# Mutations in a minibinder against a DUF1917 domain-containing protein

Target, a DUF1917 domain-containing protein from the Parcubacteria group: MDNDYWTHAQRKKGKYPEHTSHGGKWLVFVGSHNLSRIWNKIKIAVEKGKLGSLAKTSRAEHQSSSNGVICVYTYDWKDRQDVQRIREELRKLGIIRKISYKTDEDTERGIYRANSSEKISKYYE

Starting binder, 69 residues: SAARQESIRRQAREVMDSSLARGLSKSETGRELMQLGDRLAAESGGKQELIDEAMIIVLDFIEVLARQQ

The site combines a group of target strands with neighboring loops and a short helical stretch. The strands present nonpolar residues (W6, L27, F29 and V69) alongside the lysines K25, K56 and K102. The helical stretch contributes T107, E108, G110 and I111, and the loops contribute Y5, the segment from H62 to N67, R97 and I120.

In the starting design, binder helix 3 lies against the strands and supplies most of the contacts. Helix 2 meets the target loop around S65, and helix 1 touches target G110 and I120. Each variant is made from the best design so far, called the template, and is ranked against it. All structures and binding effects described here are computed, and none is measured.

## A41L

A41L, in binder helix 2, ranks worse than the starting design. The alanine only grazes target N67, and leucine comes near S64, S66 and N67 without packing firmly on any of them. Nearby, binder D38 loses its packing on target S65 and S66 and its hydrogen bond to the S66 backbone. Despite some new contacts elsewhere, the larger side chain appears to unsettle the fit against this polar loop.

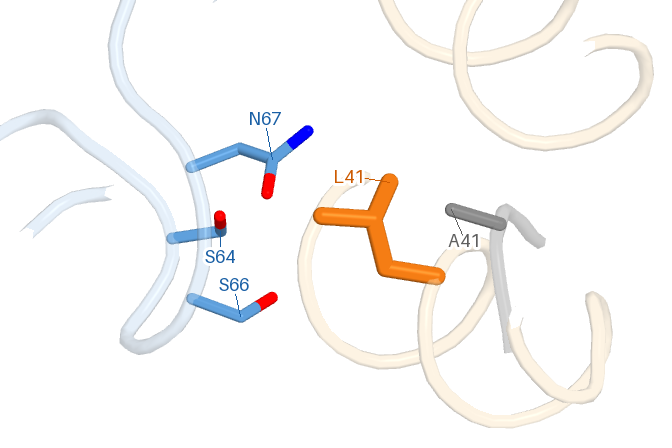
A41L beside target S64, S66 and N67, with the old side chain in gray, the new one in orange and target residues in blue. Dashes in these pictures mark polar contacts in a single prediction; only those that persist from model to model count as bonds in the text.

## I62S

Serine in place of I62, in binder helix 3, ranks worse. Isoleucine packs on the rings of target Y5 and W6, which the small, polar serine scarcely reaches. Binder D38 also loses its hydrogen bonds to the backbone of target S66 and N67. The aromatic pair probably needs more nonpolar surface than serine offers.

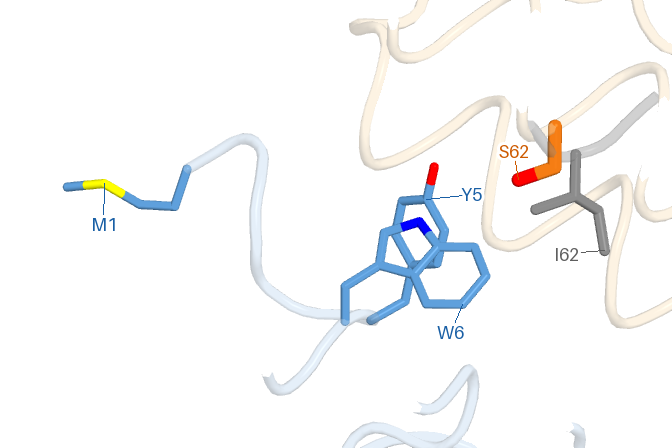
I62S with target Y5 and W6.

## A2I

A2I, at the start of binder helix 1, leaves the ranking about the same. Alanine has no consistent contact with the target, whereas isoleucine packs on S116 and S117. These polar loop residues presumably offer little in return for a hydrophobic side chain. The template keeps A2.

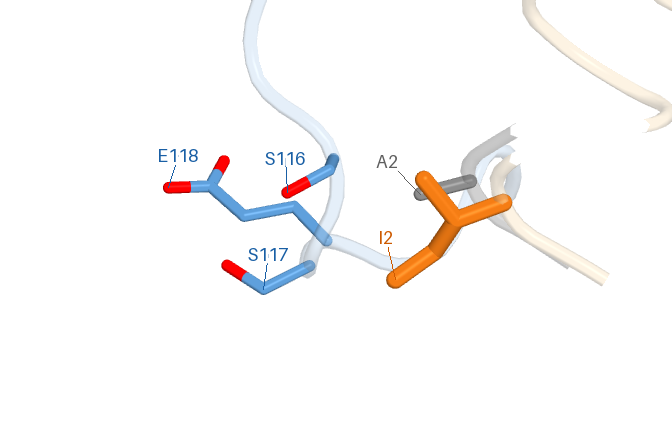
A2I near target S116, S117 and E118.

## M55Q

The M55Q variant ranks better and becomes the template. At this position in binder helix 3, both methionine and glutamine pack on target F29, so the direct contact does not explain the gain.

The differences lie elsewhere. Binder A66 now packs on target Y5 and W6, and binder R31 forms a hydrogen bond to the backbone of target E61, while binder D38 and L59 give up some contacts. A small adjustment in how the helices sit may be responsible.

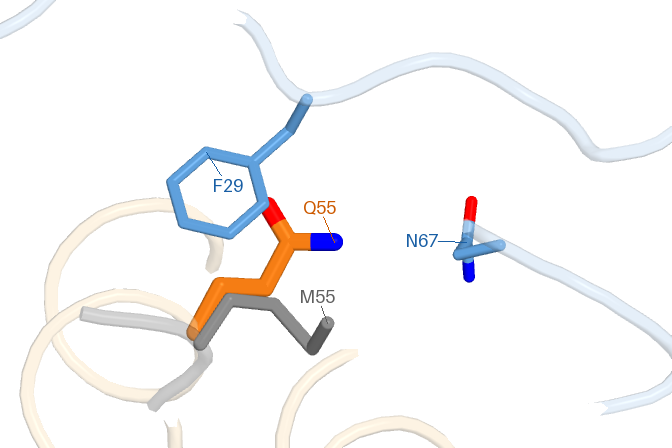
M55Q with target F29 and N67.

## D60Q

With D60Q in helix 3, the binder ranks worse. The aspartate forms a salt bridge with target K102 and packs on T107. Neutral glutamine cannot make that salt bridge and only brushes K102 and the helical stretch from D106 to I111. Binder R9 also loses its hydrogen bond to the backbone of target G110. The loss of the charge pair is the likeliest cause.

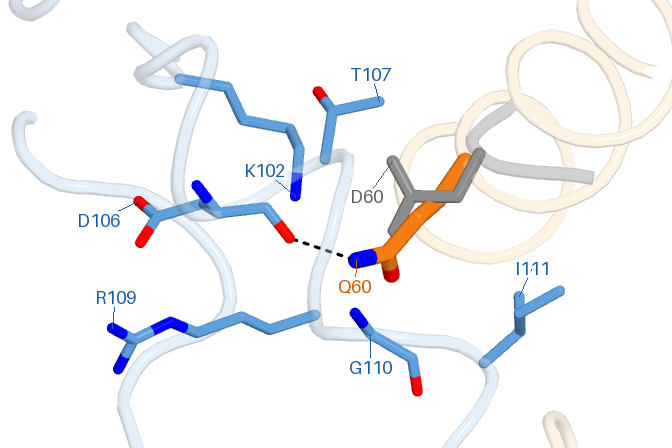
D60Q among target K102, D106, T107, G110 and I111.

## E63N

E63N ranks far worse. In the template, this glutamate of binder helix 3 forms salt bridges with target K25 and K56. Asparagine is shorter and uncharged, and the variant yields no reliable placement on the target, so its contacts cannot be described. The result suggests that the glutamate helps fix the binder in position, although it does not separate charge from length.

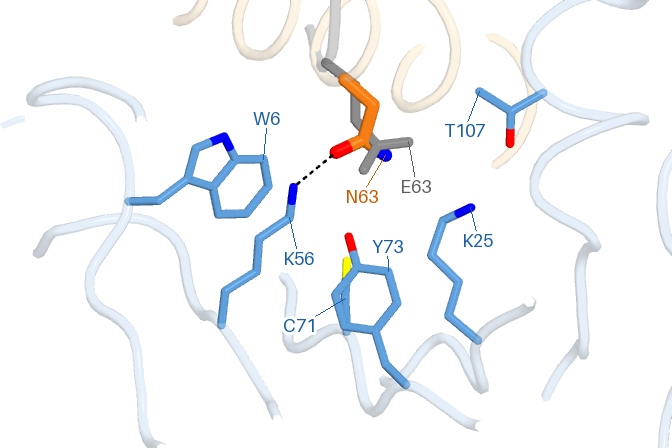
E63N with target K25, K56 and Y73.

## Q55R

Q55R ranks about level with the template, which retains Q55. Binder R55 preserves the packing on target F29 and extends to N67, where it packs and forms a hydrogen bond. These additions bring no evident benefit. The position appears to accept long polar side chains, neutral or positive, that can rest against the F29 ring.

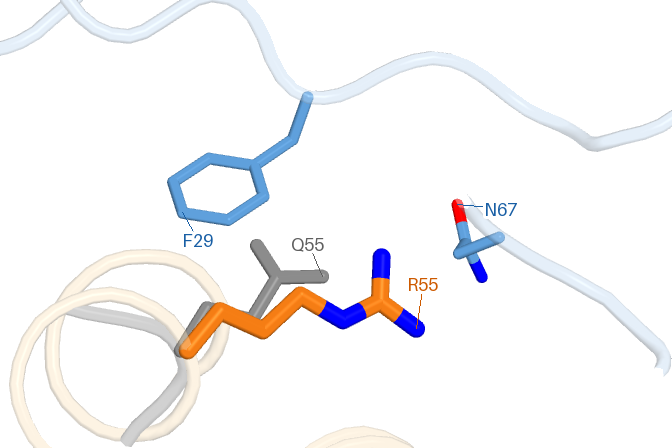
Q55R with target F29 and N67.

## E53Y

Replacing E53 in binder helix 3 with tyrosine ranks worse. Both side chains pack on target I120, so the ring finds no new partner. In helix 1, binder Q5 loses its own packing on I120, and R9 loses its hydrogen bond to the backbone of target G110. The bulky ring may displace helix 1, a cost that new contacts along helix 2 apparently do not offset.

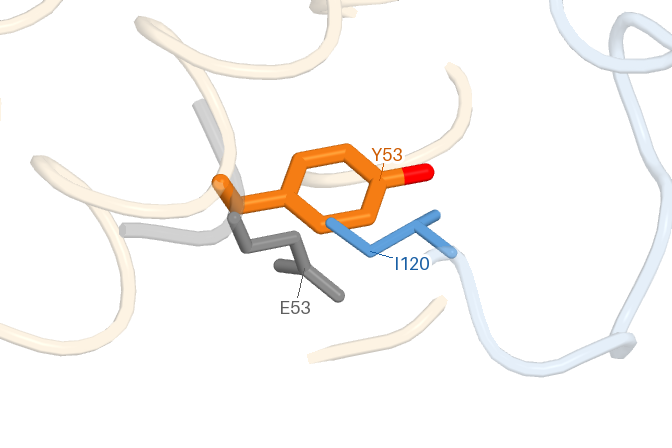
E53Y beside target I120.

## L59I

L59I ranks far worse, although the two residues are isomers. In binder helix 3, leucine packs on target L27 and V69, whereas isoleucine packs on F29 and V69. Farther along the helix, binder A66 loses contact with target Y5 and W6. Isoleucine branches closer to the backbone and favors helices less than leucine does, and either property could spoil a close fit against the strands.

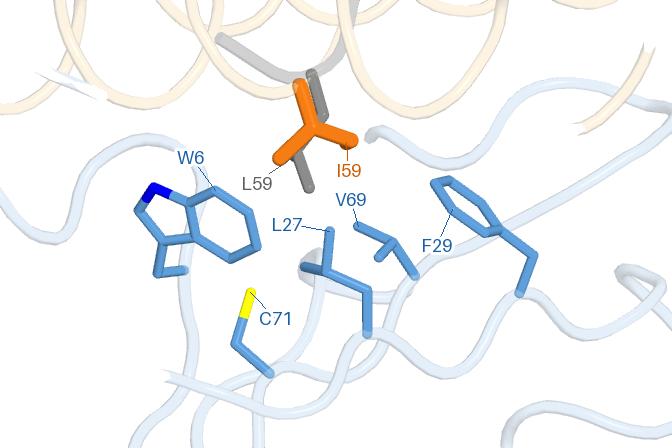
L59I over target L27, F29 and V69.

## L59W

Tryptophan at the same position ranks worse than the template. Binder W59 spreads across target W6, F29, S58 and V69 but, like isoleucine, gives up L27. Binder I62 also stops packing on target W6. Taken together, the substitutions suggest that the shape of leucine and its contact with L27 matter more here than total nonpolar surface.

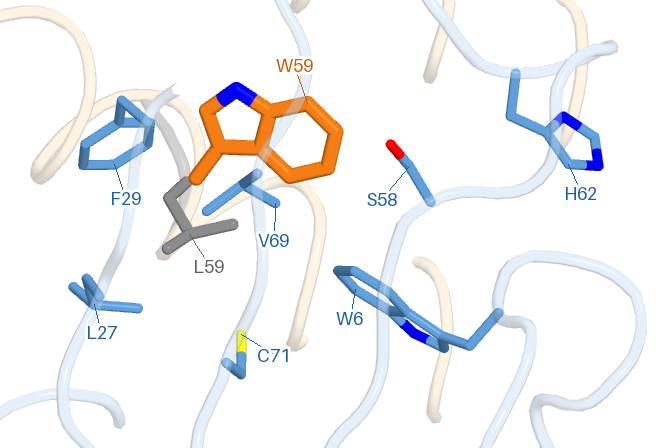
L59W among target W6, L27, F29, S58 and V69.

## E63D

Shortening binder E63 to aspartate ranks far worse. The negative charge remains, as do the salt bridges with target K25 and K56, but binder I62 and A66 both lose their packing on target W6. The shorter side chain may reach the lysines only by pulling the helix out of register with its other partners. Since asparagine also ranks far worse, the length of glutamate seems essential, and charge alone is not enough.

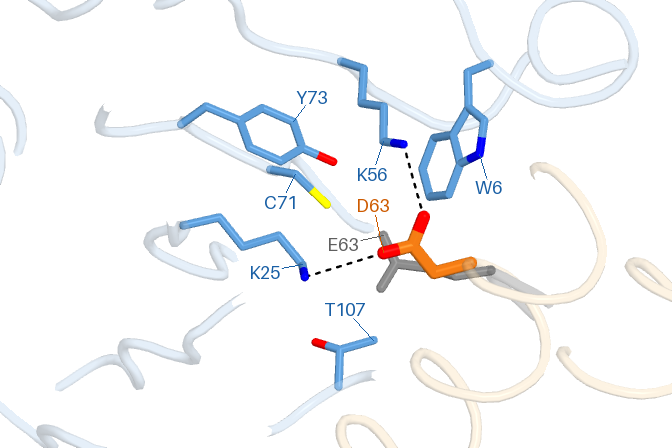
E63D with target W6, K25 and K56.

## A66L

A66L ranks far better, and the template now carries it along with M55Q. At the end of binder helix 3, alanine packs on target Y5 and W6, while leucine packs on Y5. Binder R31 gains packing on target Y5 and H62, and binder R9 on target I111, although some hydrogen bonds from helix 2 are lost, as is the contact between binder I62 and target W6.

Leucine plausibly covers the tyrosine ring more fully than a methyl group can. The contact changes alone do not account for the size of the gain.

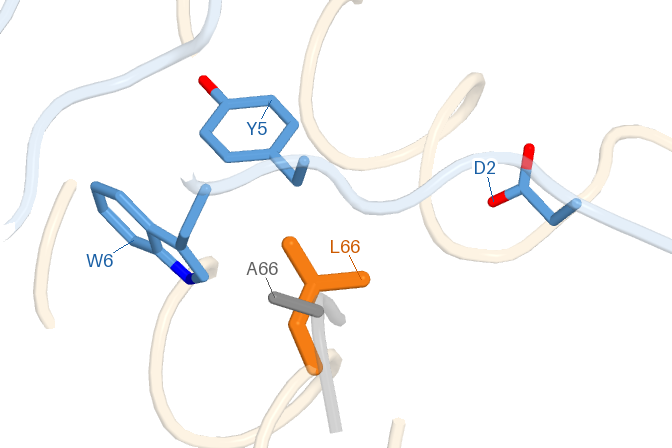
A66L with target Y5 and W6.

## D52E

The ranking hardly moves with D52E, in binder helix 3. Aspartate forms a salt bridge with target R97 and a hydrogen bond to Y124. The longer glutamate exchanges these for a hydrogen bond to target S100, while binder E49 comes to pack on Y124. The two arrangements appear roughly equivalent, and the template keeps D52.

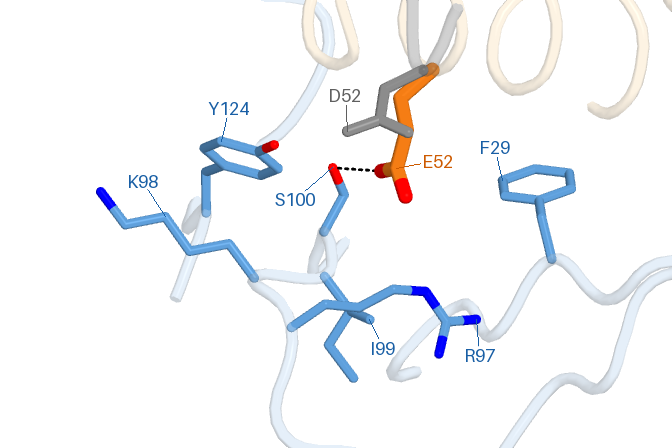
D52E near target R97, S100 and Y124.

## Q48R

Q48R, early in binder helix 3, ranks far worse. Glutamine makes only slight contact with target R97 and Y124, but arginine puts a positive charge close to that of R97. The binder shifts on the target, losing the packing of its R9 on I111, its R31 on Y5 and its M34 on S65. Repulsion between the arginines probably drives this movement, so even a lightly engaged position can affect the whole interface.

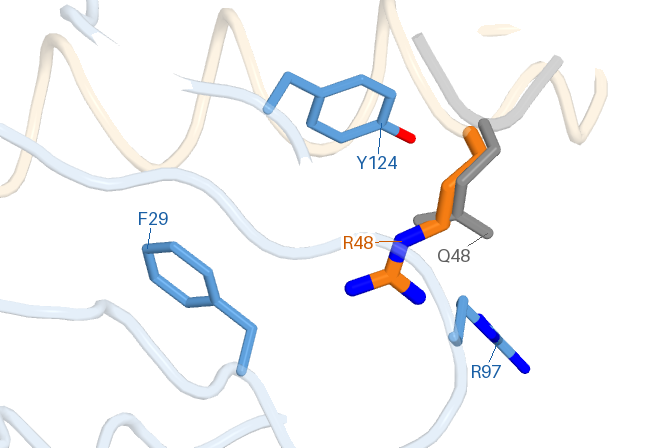
Q48R with target R97 and Y124.

## R31E

Reversing the charge in binder helix 2 with R31E ranks better, and the mutation joins M55Q and A66L in the template. Arginine packs on target Y5 and H62. Glutamate gives up Y5, keeps the packing on H62 and forms hydrogen bonds to H62 and S64. Binder S27 also settles against target H62, and binder M34 moves from target S65 to G68. A carboxylate readily accepts hydrogen bonds from histidine and serine, which probably explains its advantage at this loop.

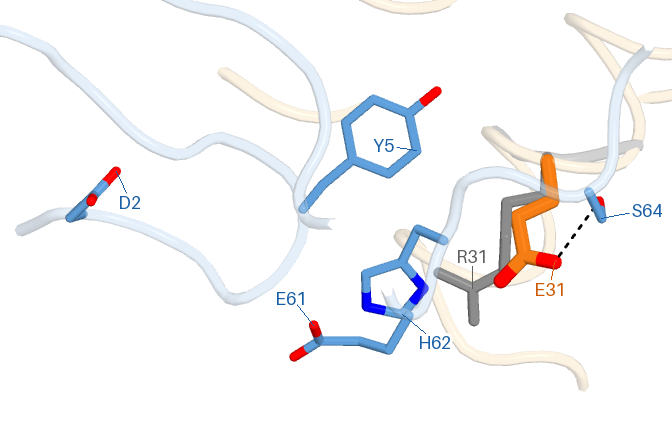
R31E with target Y5, H62 and S64.

## I56M

I56M, in binder helix 3, ranks about the same. Isoleucine packs on target L27, F29, K102 and I120. Methionine retains all of these and also reaches S100 and S121. The flexible side chain seems to fill the same nonpolar space without improving on it, and I56 stays in the template.

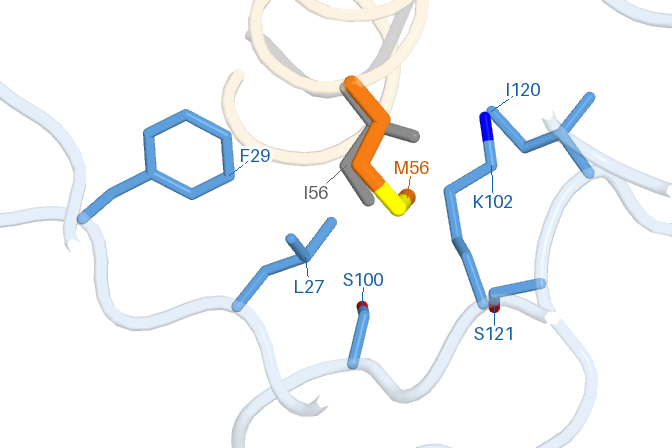
I56M among target L27, F29, K102 and I120.

## E6V

Valine in place of E6, in binder helix 1, makes no clear difference to the ranking and is not adopted. Glutamate packs on target R113, whereas valine has no persistent target contact. The interaction with R113, which is not a salt bridge despite the opposite charges, appears to contribute little.

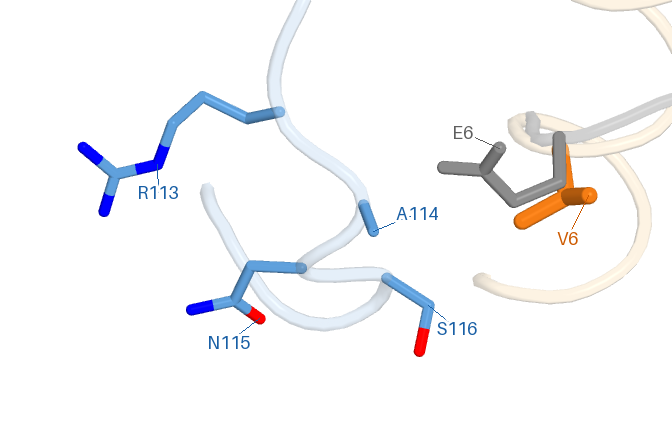
E6V near target R113.

## D38L

The D38L variant ranks far worse. From binder helix 2, aspartate packs on target S65 and S66 and forms hydrogen bonds to the backbone of S66 and N67 and to the N67 side chain. Leucine packs on S66 and N67 but cannot replace any of those bonds. Binder S27 and M34 lose packing contacts as well, suggesting that the aspartate holds this part of helix 2 against the loop.

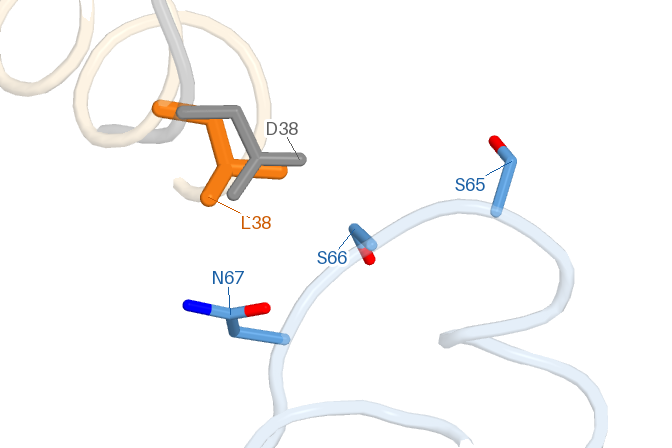
D38L against target S65, S66 and N67.

## Q5L

Q5L, in binder helix 1, ranks on a par with the template. Glutamine packs on target E118 and forms a hydrogen bond to its backbone, while leucine packs on I120 instead. The exchange of a polar contact for a nonpolar one appears even, and the template keeps Q5.

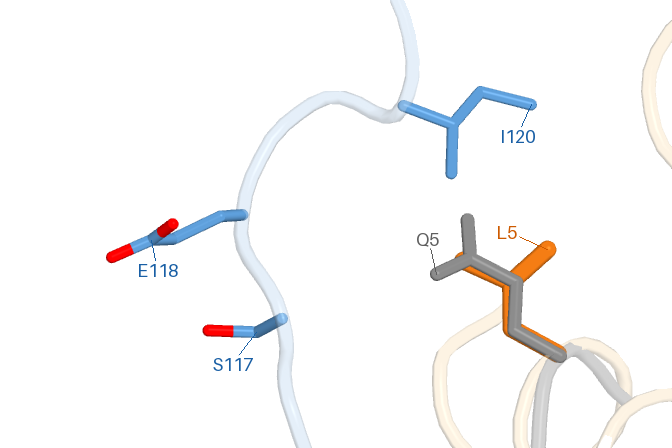
Q5L with target E118 and I120.

## Final design

The best design carries R31E/M55Q/A66L. It ranks far better than the starting design, and its interface is predicted with confidence.

Final sequence: SAARQESIRRQAREVMDSSLARGLSKSETGEELMQLGDRLAAESGGKQELIDEAQIIVLDFIEVLLRQQ

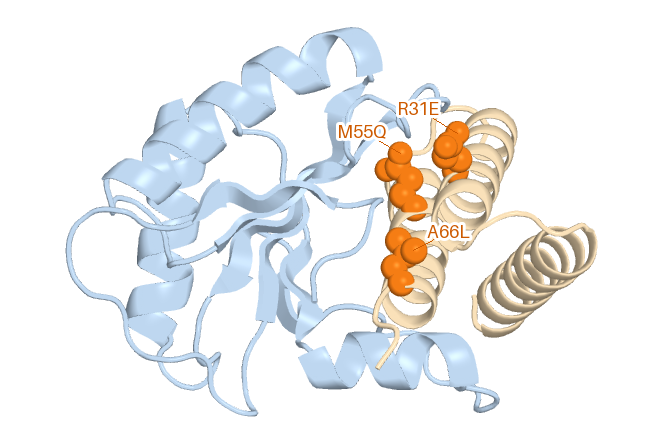
The final complex, with the target in pale blue, the binder in pale orange and the side chains that differ from the start as orange spheres.

## What the target wants from a binder

The predictions favor a helix that lays well-fitted nonpolar side chains across the target strands. Leucine at binder position 59, against target L27 and V69, is preferred over isoleucine or tryptophan, while position 56 accepts isoleucine or methionine. Near target Y5 and W6, leucine at 66 and isoleucine at 62 are favored over the smaller residues tested. At 55, beside target F29, glutamine is preferred to methionine, and arginine does about as well as glutamine.

Around this core, the predictions favor precisely placed acids. The binder needs glutamate at 63 for target K25 and K56, and aspartate at 60 for K102. On helix 2, aspartate at 38 and glutamate at 31 supply hydrogen bonds to the target segment from H62 to N67. Either acid serves at 52, and positions 2, 5 and 6 in helix 1 tolerate the nonpolar substitutions tested without benefiting from them.

The changes to avoid are a shorter side chain at binder position 63, loss of the acid at 38 or 60, a positive charge at 48 near target R97, and added bulk at 41 or 53. Touching more target residues does not by itself improve predicted binding, which appears to depend more on matching shape, reach and charge.